# A nanobody against a cyanobacterial DUF2605 protein

Target, a DUF2605 domain-containing protein from Cyanophyceae: MAPAPSLPDPAGALLEEILVPLLQDYAESFDRGLLLLDHCPEAVMAATEQAELRLRLDEARRSLAAARALRAAAPSPMGLAMETITPWHRLVVEVWSLSARLRAVGIRP

Starting nanobody: QVQLVESGGALVQPGGSLRLSCAASGFSISNASVRWYRQAPGKEREWVAGMLRNFAPPSYEDSVKGRFTISRDDARNTVYLQMNSLKPEDTAVYYCNVEGSDDYWGQGTQVTVSS

Co-folded model of the target and the binder:
């Protein structure tokens, strides 16, 4: 039996008009990160670091896809807690940092 | 013509404040991710602050949290970085980056914090 129906939850609730574009931005950022790693020399990021980041991006892509699917199947609007969003946002910051490092050596995939 | 132009860099004393501007022309920033980076002499370019394309809170590198504030003014097509309580380690060239359908960078503006 699922918990009580979702009511407005000020901790993580976002309106559909705000949350849907935000989730799309995260999805695009994770895909961008994977593309950057495909072109990342070891001089910029060691192979072990690249492998770890790739795993975290892949996991984030899957958890984001699961959250989007769950929300799409829900019979009423469904919020999303900040605890779920915070790790995704930290990954976006890592992708931004990698992009700048690659740009500095002339790599812009 | 697509262009990003940073301005507002200056020489200031420790504890001072500066407001950097990044004016975009030839495209709209309203659907773009906006970011500030800095590069100190002899160091790699590092991310400082950013805002995603949609409504998300601004993010900051740990050493600037509480001192720097990124903002945007869509009507003026401009990104800002308010820098307060400046320290010598904030000395760097500051770069604006706007990413939408393409990736745009400015030429940078020099900030020097020295007594």
């Amino acid at each position: 039996m699922a918990p009580a129906p979702s009511l407005p939850d000020p901790a993580g609730a976002l309106l559909e008009e705000i949350l849907v574009p935000l989730l799309q931005d995260y999805a695009e950022s994770f895909d961008r990160g994977l593309l950057l790693l495909d072109h990342c020399p070891e001089a910029v990021m060691a192979a072990t670091e690249q492998a770890e980041l790739r795993l975290r991006l892949d996991e984030a892509r899957r958890s984001l896809a699961a959250a989007r699917a769950l929300r799409a199947a829900a019979p009423s609007p469904m919020g999303l807690a900040m605890e779920t969003i915070t790790p995704w946002h930290r990954l976006v910051v890592e992708v931004w940092s990698l992009s700048a490092r690659l740009r500095a050596v002339g790599i812009r995939p | 013509q697509v262009q990003l132009v940073e301005s507002g860099g200056a020489l200031v004393q420790p504890g001072g404040s500066l407001r950097l501007s990044c004016a975009a022309s030839g495209f709209s920033i309203s659907n773009a991710s906006v970011r500030w980076y800095r590069q100190a002499p002899g160091k790699e370019r590092e991310w400082v602050a950013g805002m995603l394309r949609n409504f998300a809170p601004p993010s900051y590198e740990d050493s600037v949290k509480g001192r720097f504030t990124i903002s945007r003014d869509d009507a003026r097509n401009t990104v800002y970085l308010q820098m307060n309580s400046l320290k010598p380690e904030d000395t760097a060239v500051y770069y604006c980056n706007v990413e939408g359908s393409d990736d745009y960078w400015g030429q940078g503006t020099q900030v020097t914090v020295s007594s």

The site was a helical face of the target, with Trp96 between an acidic patch (Asp25, Glu28) and a basic one (Arg32, Arg103). The binder's CDR2 met the acidic patch, CDR3 the basic one, and CDR1 and the framework lay against Trp96. Numbering is sequential along each chain and follows no antibody scheme.

All structures and outcomes here were computed, and none was tested experimentally. Each step changed residues in the binder and was compared with the working design, the best up to that point.

## CDR2 and the acidic patch

When methionine in place of Arg35, valine in place of Arg53 and glutamine in place of Asn54 were introduced in step 1, the predicted complex was much weaker. The variant could not be placed reliably on the target. Arg35 had rested on the target's Trp96, and Arg53 had formed salt bridges with its Asp25 and Glu28, which valine cannot make. Asn54 had lacked a steady partner. The starting design stayed.

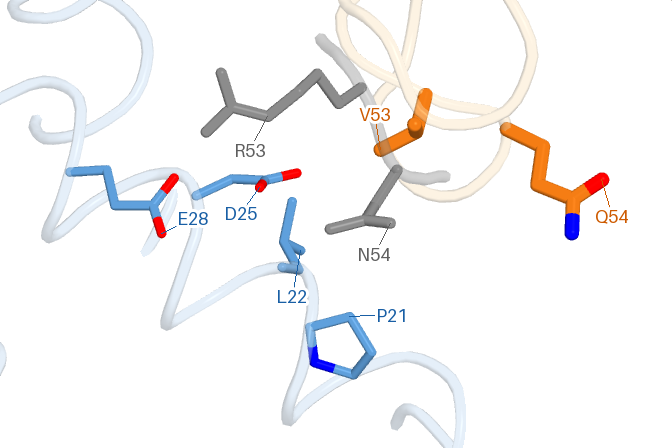
Valine at binder position 53 and glutamine at 54, laid onto the earlier pose near target Pro21, Asp25 and Glu28, with old side chains gray, new ones orange and target residues blue. In every panel, a dashed line is a polar contact in that particular model; only those that persist from model to model count as bonds in the text.

Once lysine in place of Arg53 was introduced alone in step 2, the modeled interaction strengthened. Lysine kept the salt bridge to the target's Glu28 and lay against Asp25 instead of pairing with it. Elsewhere, binder Trp105 gained contact with target Ala100, and binder Asp103 lost its salt bridge to target Arg103. These contacts did not clearly explain the gain. The variant became the working design.

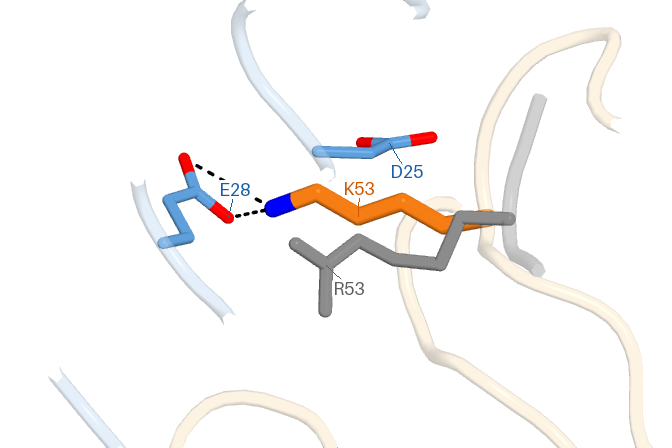
Lysine in place of Arg53, with target Asp25 and Glu28.

With tyrosine in place of Met51, serine in place of Ala56 and aspartate in place of Glu99 in step 3, the binder's predicted hold loosened greatly. No dependable pose emerged. Met51 and Ala56 had only grazed the target's Trp96 and Leu22, respectively, while Glu99 had paired with its Arg32. Tyrosine's bulk or aspartate's shorter reach may have mattered, but all three changes were dropped together.

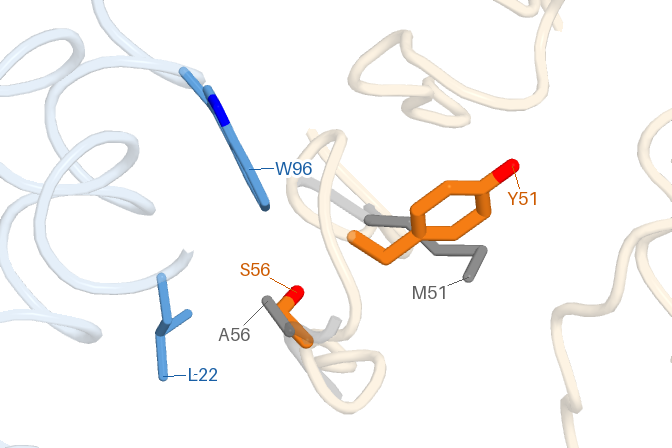
Serine at binder position 56 and tyrosine at 51, with target Leu22 and Trp96.

Step 4 modeled serine in place of Asn54, which appeared to leave binding about the same. In the working design, Asn54 now touched the target's Pro21 and hydrogen-bonded to Asp25 through both backbone and side chain. Serine, also small and polar, did the same, and binder Asp103 added a backbone hydrogen bond with target Arg108. The change was not kept.

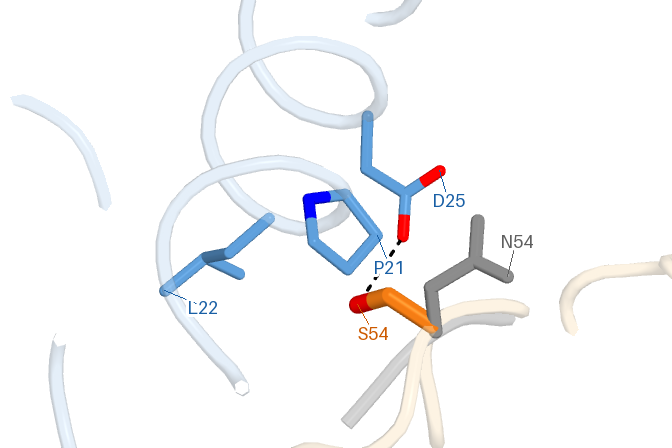
Serine in place of Asn54, with target Pro21, Leu22 and Asp25.

When leucine in place of Ala56 was introduced in step 5, the predicted complex was weaker. The binder's placement became uncertain. Alanine had only brushed the target's Leu22, so there may have been too little room for a larger side chain, even a hydrophobic one. Alanine stayed.

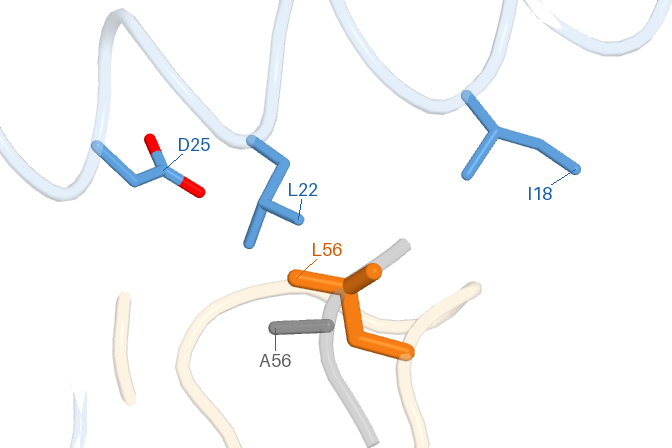
Leucine in place of Ala56, with target Ile18, Leu22 and Asp25.

Once methionine in place of Arg35, tyrosine in place of Met51 and histidine in place of Lys53 were introduced in step 6, the computed interaction weakened sharply. Again no pose could be trusted. The first two changes affected residues beside the target's Trp96, and histidine, shorter than lysine and mostly neutral, was probably a poor partner for its Glu28. None was tested separately or kept.

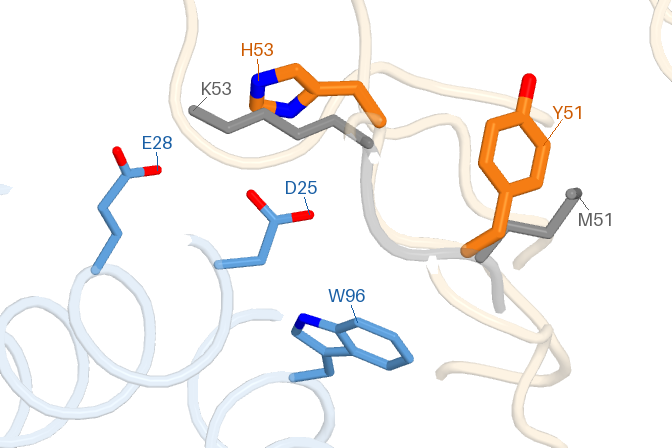
Histidine at binder position 53 and tyrosine at 51, with target Asp25, Glu28 and Trp96.

## The flanks of the site, from Leu22 to Arg32

With serine in place of Asn54, glycine in place of Phe55 and methionine in place of Pro57 in step 7, the predicted hold tightened greatly. Pro57 had only skimmed the target's His89. Methionine lay against Leu22, Ile85 and His89 and made a backbone hydrogen bond with His89, plausibly helped by the amide hydrogen that proline lacks. Glycine gave up phenylalanine's faint contacts with target Glu17, Ile18 and Pro21, and serine preserved asparagine's contacts. Serine alone had made little difference, which pointed to position 55, 57 or the combination. All three changes entered the working design.

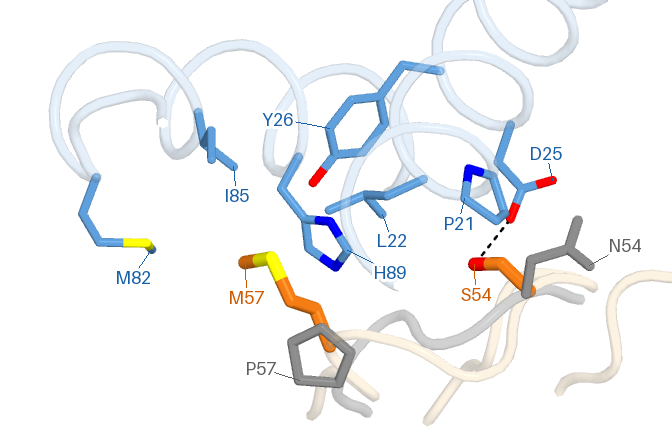
Serine at binder position 54 and methionine at 57, with target Pro21, Leu22, Asp25, Ile85 and His89.

Step 8 modeled valine in place of Ile29, glutamate in place of Ser33 and leucine in place of Glu99, and these appeared to enhance binding. Glutamate hydrogen-bonded to the target's Trp96, which serine had hardly reached. Leucine lay against target Arg32, whose salt bridge passed from binder Glu99 to binder Asp103, so the arginine had both a nonpolar neighbor and a countercharge. Position 29 had no steady contact before or after. In CDR2, Lys53 exchanged packing for a backbone hydrogen bond with target Asp25, and Met57 stopped packing against His89. The three changes were carried forward, their separate contributions unknown.

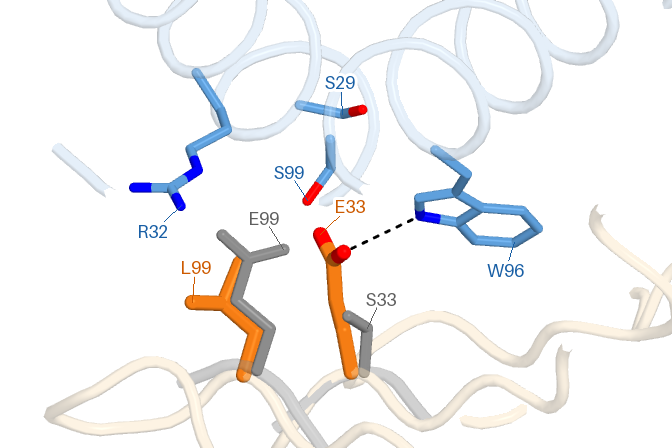
Leucine at binder position 99 and glutamate at 33, with target Arg32 and Trp96.

When tryptophan in place of Arg35, methionine in place of Ser54 and tyrosine in place of Met57 were introduced in step 9, the predicted complex was far weaker. Tryptophan touched the target's Ala100 as well as Trp96, and tyrosine traded Ile85 for Met82. However, the binder lost the side-chain hydrogen bond from position 54 to target Asp25 and the bond from Tyr37 to the Trp96 backbone. The added bulk seemingly did not repay those losses, and the variant was set aside.

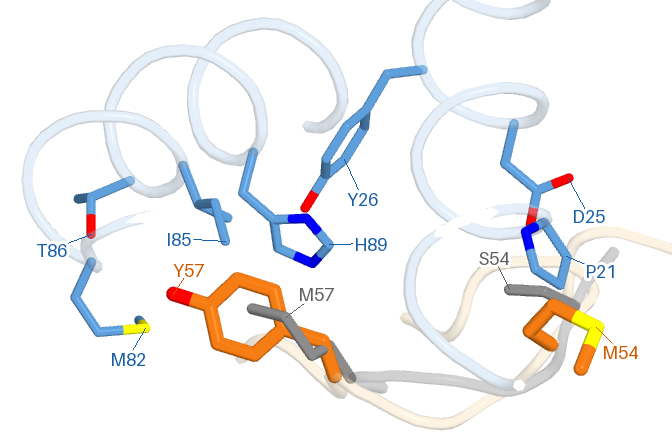
Tyrosine at binder position 57 and methionine at 54, with target Pro21, Asp25, Met82, Ile85 and His89.

Once leucine in place of Met51, aspartate in place of Ser54 and glutamate in place of Asp103 were introduced in step 10, the modeled interaction weakened. Leucine, like methionine, only grazed the target's Trp96. Glutamate kept the Arg32 salt bridge and added hydrogen bonds with target Ser99 and Arg108. Aspartate, though, put a negative charge beside target Asp25 where serine's hydroxyl had bonded, making repulsion the likeliest cause. The working design stood.

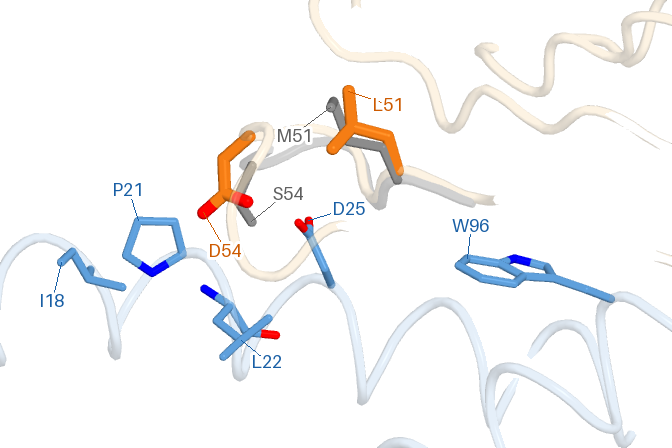
Aspartate at binder position 54 and leucine at 51, with target Pro21, Asp25 and Trp96.

With arginine in place of Lys53, asparagine in place of Ser54 and glutamate in place of Leu99 in step 11, the predicted hold loosened markedly. These starting residues restored salt bridges to the target's Asp25 (from Arg53) and Arg32 (from Glu99), but binder Asp103 lost its own to Arg32. Asparagine, earlier interchangeable with serine, now made no hydrogen bonds to Asp25, suggesting that its fit depended on its neighbors. The reversions were discarded.

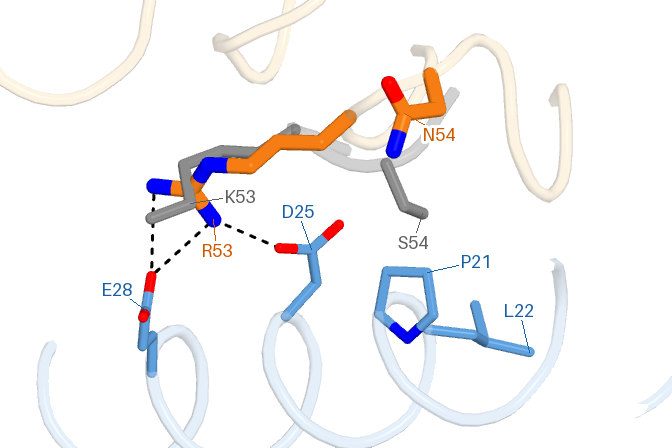
Arginine at binder position 53 and asparagine at 54, with target Pro21, Asp25 and Glu28.

## Around Trp96 and the neighboring loops

Step 12 modeled asparagine in place of Glu33, lysine in place of Arg35 and serine in place of Gly50, which appeared to impair binding severely. The binder found no convincing position. All three original residues had bordered the target's Trp96: Glu33 hydrogen-bonded to it, Arg35 lay against it and Gly50 just reached it. Even modest changes may have upset that close fit, and none was retained.

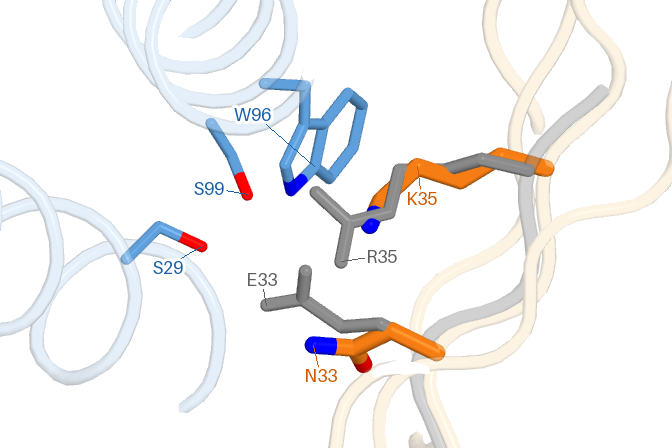
Lysine at binder position 35 and asparagine at 33, with target Ser29, Trp96 and Ser99.

When tryptophan in place of Leu52 was introduced in step 13, the predicted complex was much weaker. Its arrangement could no longer be defined. Leucine had nestled among the target's Asp25, Tyr26, Val92 and Trp96, in a space probably too tight for an indole ring. Leucine remained.

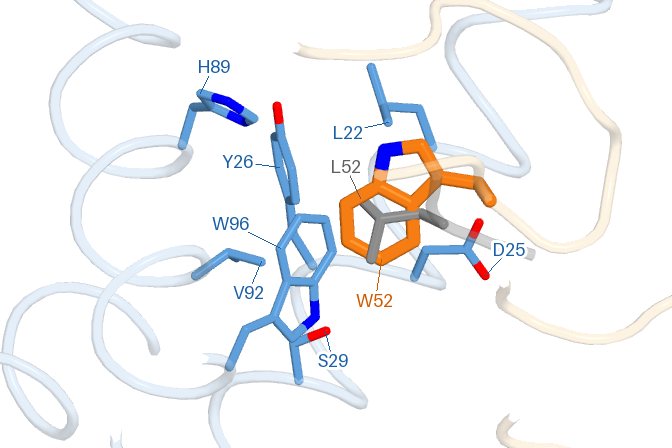
Tryptophan in place of Leu52, with target Asp25, Tyr26, Val92 and Trp96.

Once leucine in place of Ser54, serine in place of Ala56 and asparagine in place of Leu99 were introduced in step 14, the computed interaction weakened substantially. Leucine still touched the target's Pro21 but made no hydrogen bonds to Asp25. Serine lost alanine's light contact with Ile18 and Leu22, and asparagine scarcely reached Arg32. Binder Asp103 also lost its salt bridge, and Tyr37 its packing on target Trp96. Both flanks had thinned, and the variant was dropped.

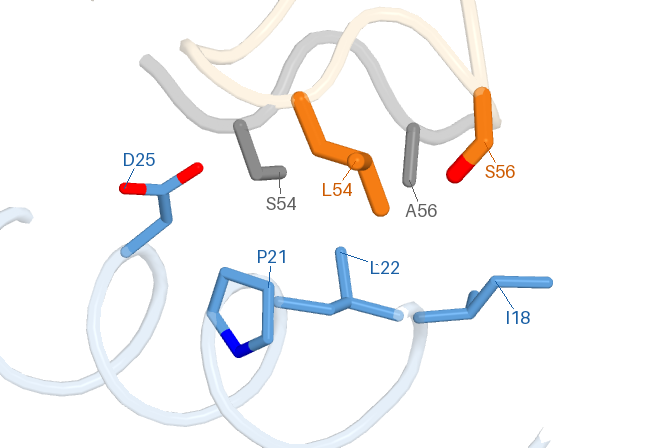
Leucine at binder position 54 and serine at 56, with target Ile18, Pro21, Leu22 and Asp25.

With arginine in place of Gly50, isoleucine in place of Leu99 and asparagine in place of Asp103 in step 15, the predicted hold loosened drastically. No reliable pose remained. Arginine may have crowded the target's Trp96, while the other changes reshaped the residue lying on its Arg32 and removed the partner charge. The working design was kept.

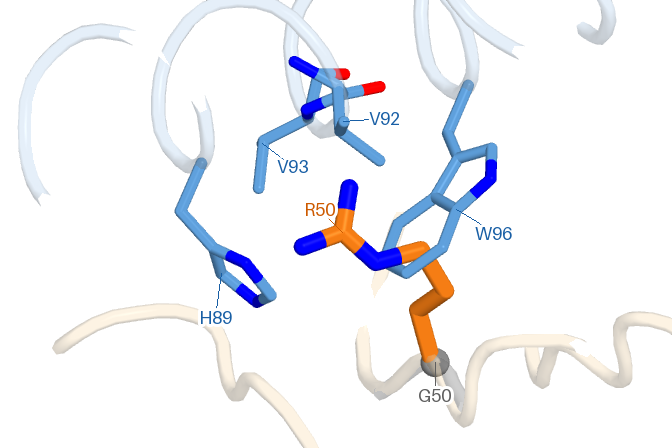
Arginine in place of Gly50, laid onto the earlier pose near target His89, Val92, Val93 and Trp96.

Step 16 modeled glycine in place of Asn31, which appeared to leave binding essentially unaffected. Neither residue had steady contact with the target, which probably explained the tolerance. Binder Glu33 gained packing on target Trp96, and Lys53 lost its backbone bond with Asp25. Asparagine was retained.

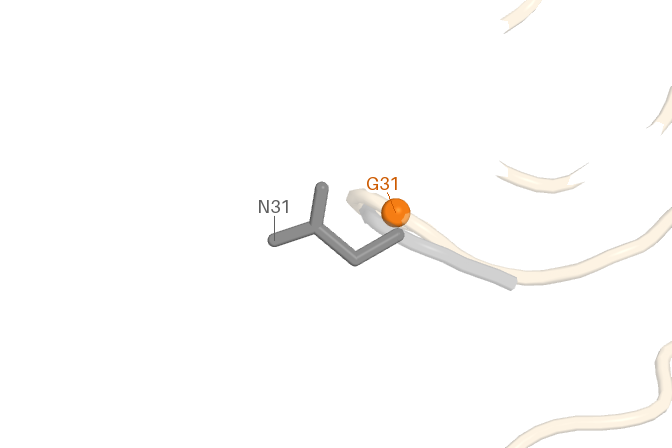
Glycine in place of Asn31, with no target residue near enough to be drawn.

When proline in place of Leu52, valine in place of Lys53 and serine in place of Asp103 were introduced in step 17, the predicted complex was far weaker. The binder's position was again unresolved. The changes removed the leucine seated beside the target's Tyr26 and Trp96 and the charges paired with its Glu28 and Arg32. Any of these losses could have contributed, and none of the changes was adopted.

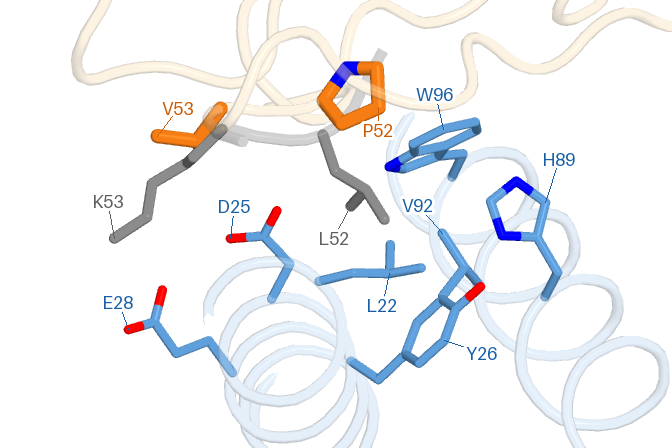
Proline at binder position 52 and valine at 53, laid onto the earlier pose near target Asp25, Tyr26, Glu28 and Trp96.

Once asparagine in place of Lys53 was introduced in step 18, the modeled interaction weakened. Asparagine lay against the target's Asp25 and offered Glu28 a hydrogen bond instead of a salt bridge, while binder Glu33 gained packing on Trp96. This lone change suggested that the positive charge mattered, so lysine stayed.

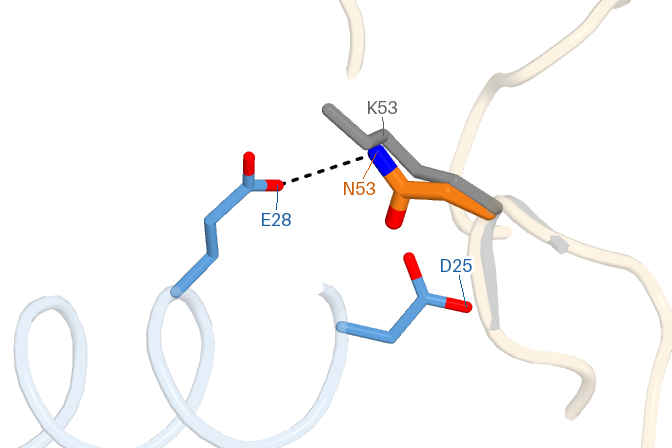
Asparagine in place of Lys53, with target Asp25 and Glu28.

## The whole interface

The best design came from step 8. It carried Val29, Glu33, Lys53, Ser54, Gly55, Met57 and Leu99, had a confidently modeled interface, and was predicted to bind far better than the start.

Final nanobody: QVQLVESGGALVQPGGSLRLSCAASGFSVSNAEVRWYRQAPGKEREWVAGMLKSGAMPSYEDSVKGRFTISRDDARNTVYLQMNSLKPEDTAVYYCNVLGSDDYWGQGTQVTVSS

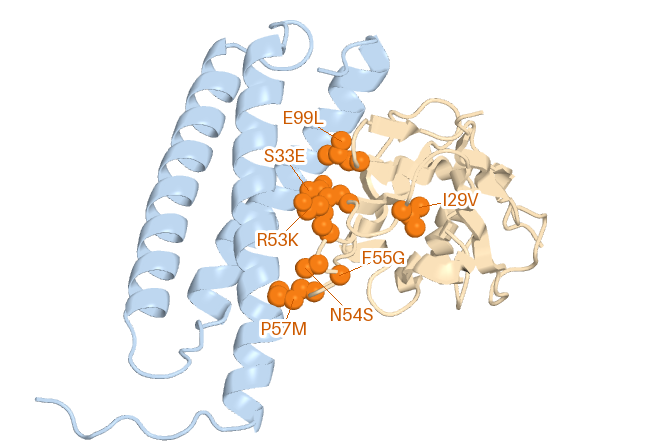
The final complex, with the target pale blue, the binder pale orange and side chains that differ from the start as orange spheres.

The predictions favored a binder that surrounded the target's Trp96 with Glu33, Arg35, Tyr37, Trp47 and a medium-sized hydrophobic residue, leucine, at 52. At the acidic patch they favored a positive charge at binder position 53, preferably lysine, and a small neutral hydrogen-bond donor at 54. The best design also had glycine at 55 and a flexible methionine at 57 against target Leu22 and Ile85, and met target Arg32 with a nonpolar residue at 99 and an acid at 103, though these changes were only tested in groups.

The clearest things the predictions argued against were extra bulk at binder positions 52 and 56 and loss of the charge at 53. Evidence from combined changes also weighed against an acidic or large hydrophobic residue at 54, replacing Arg35, and giving position 50 a side chain.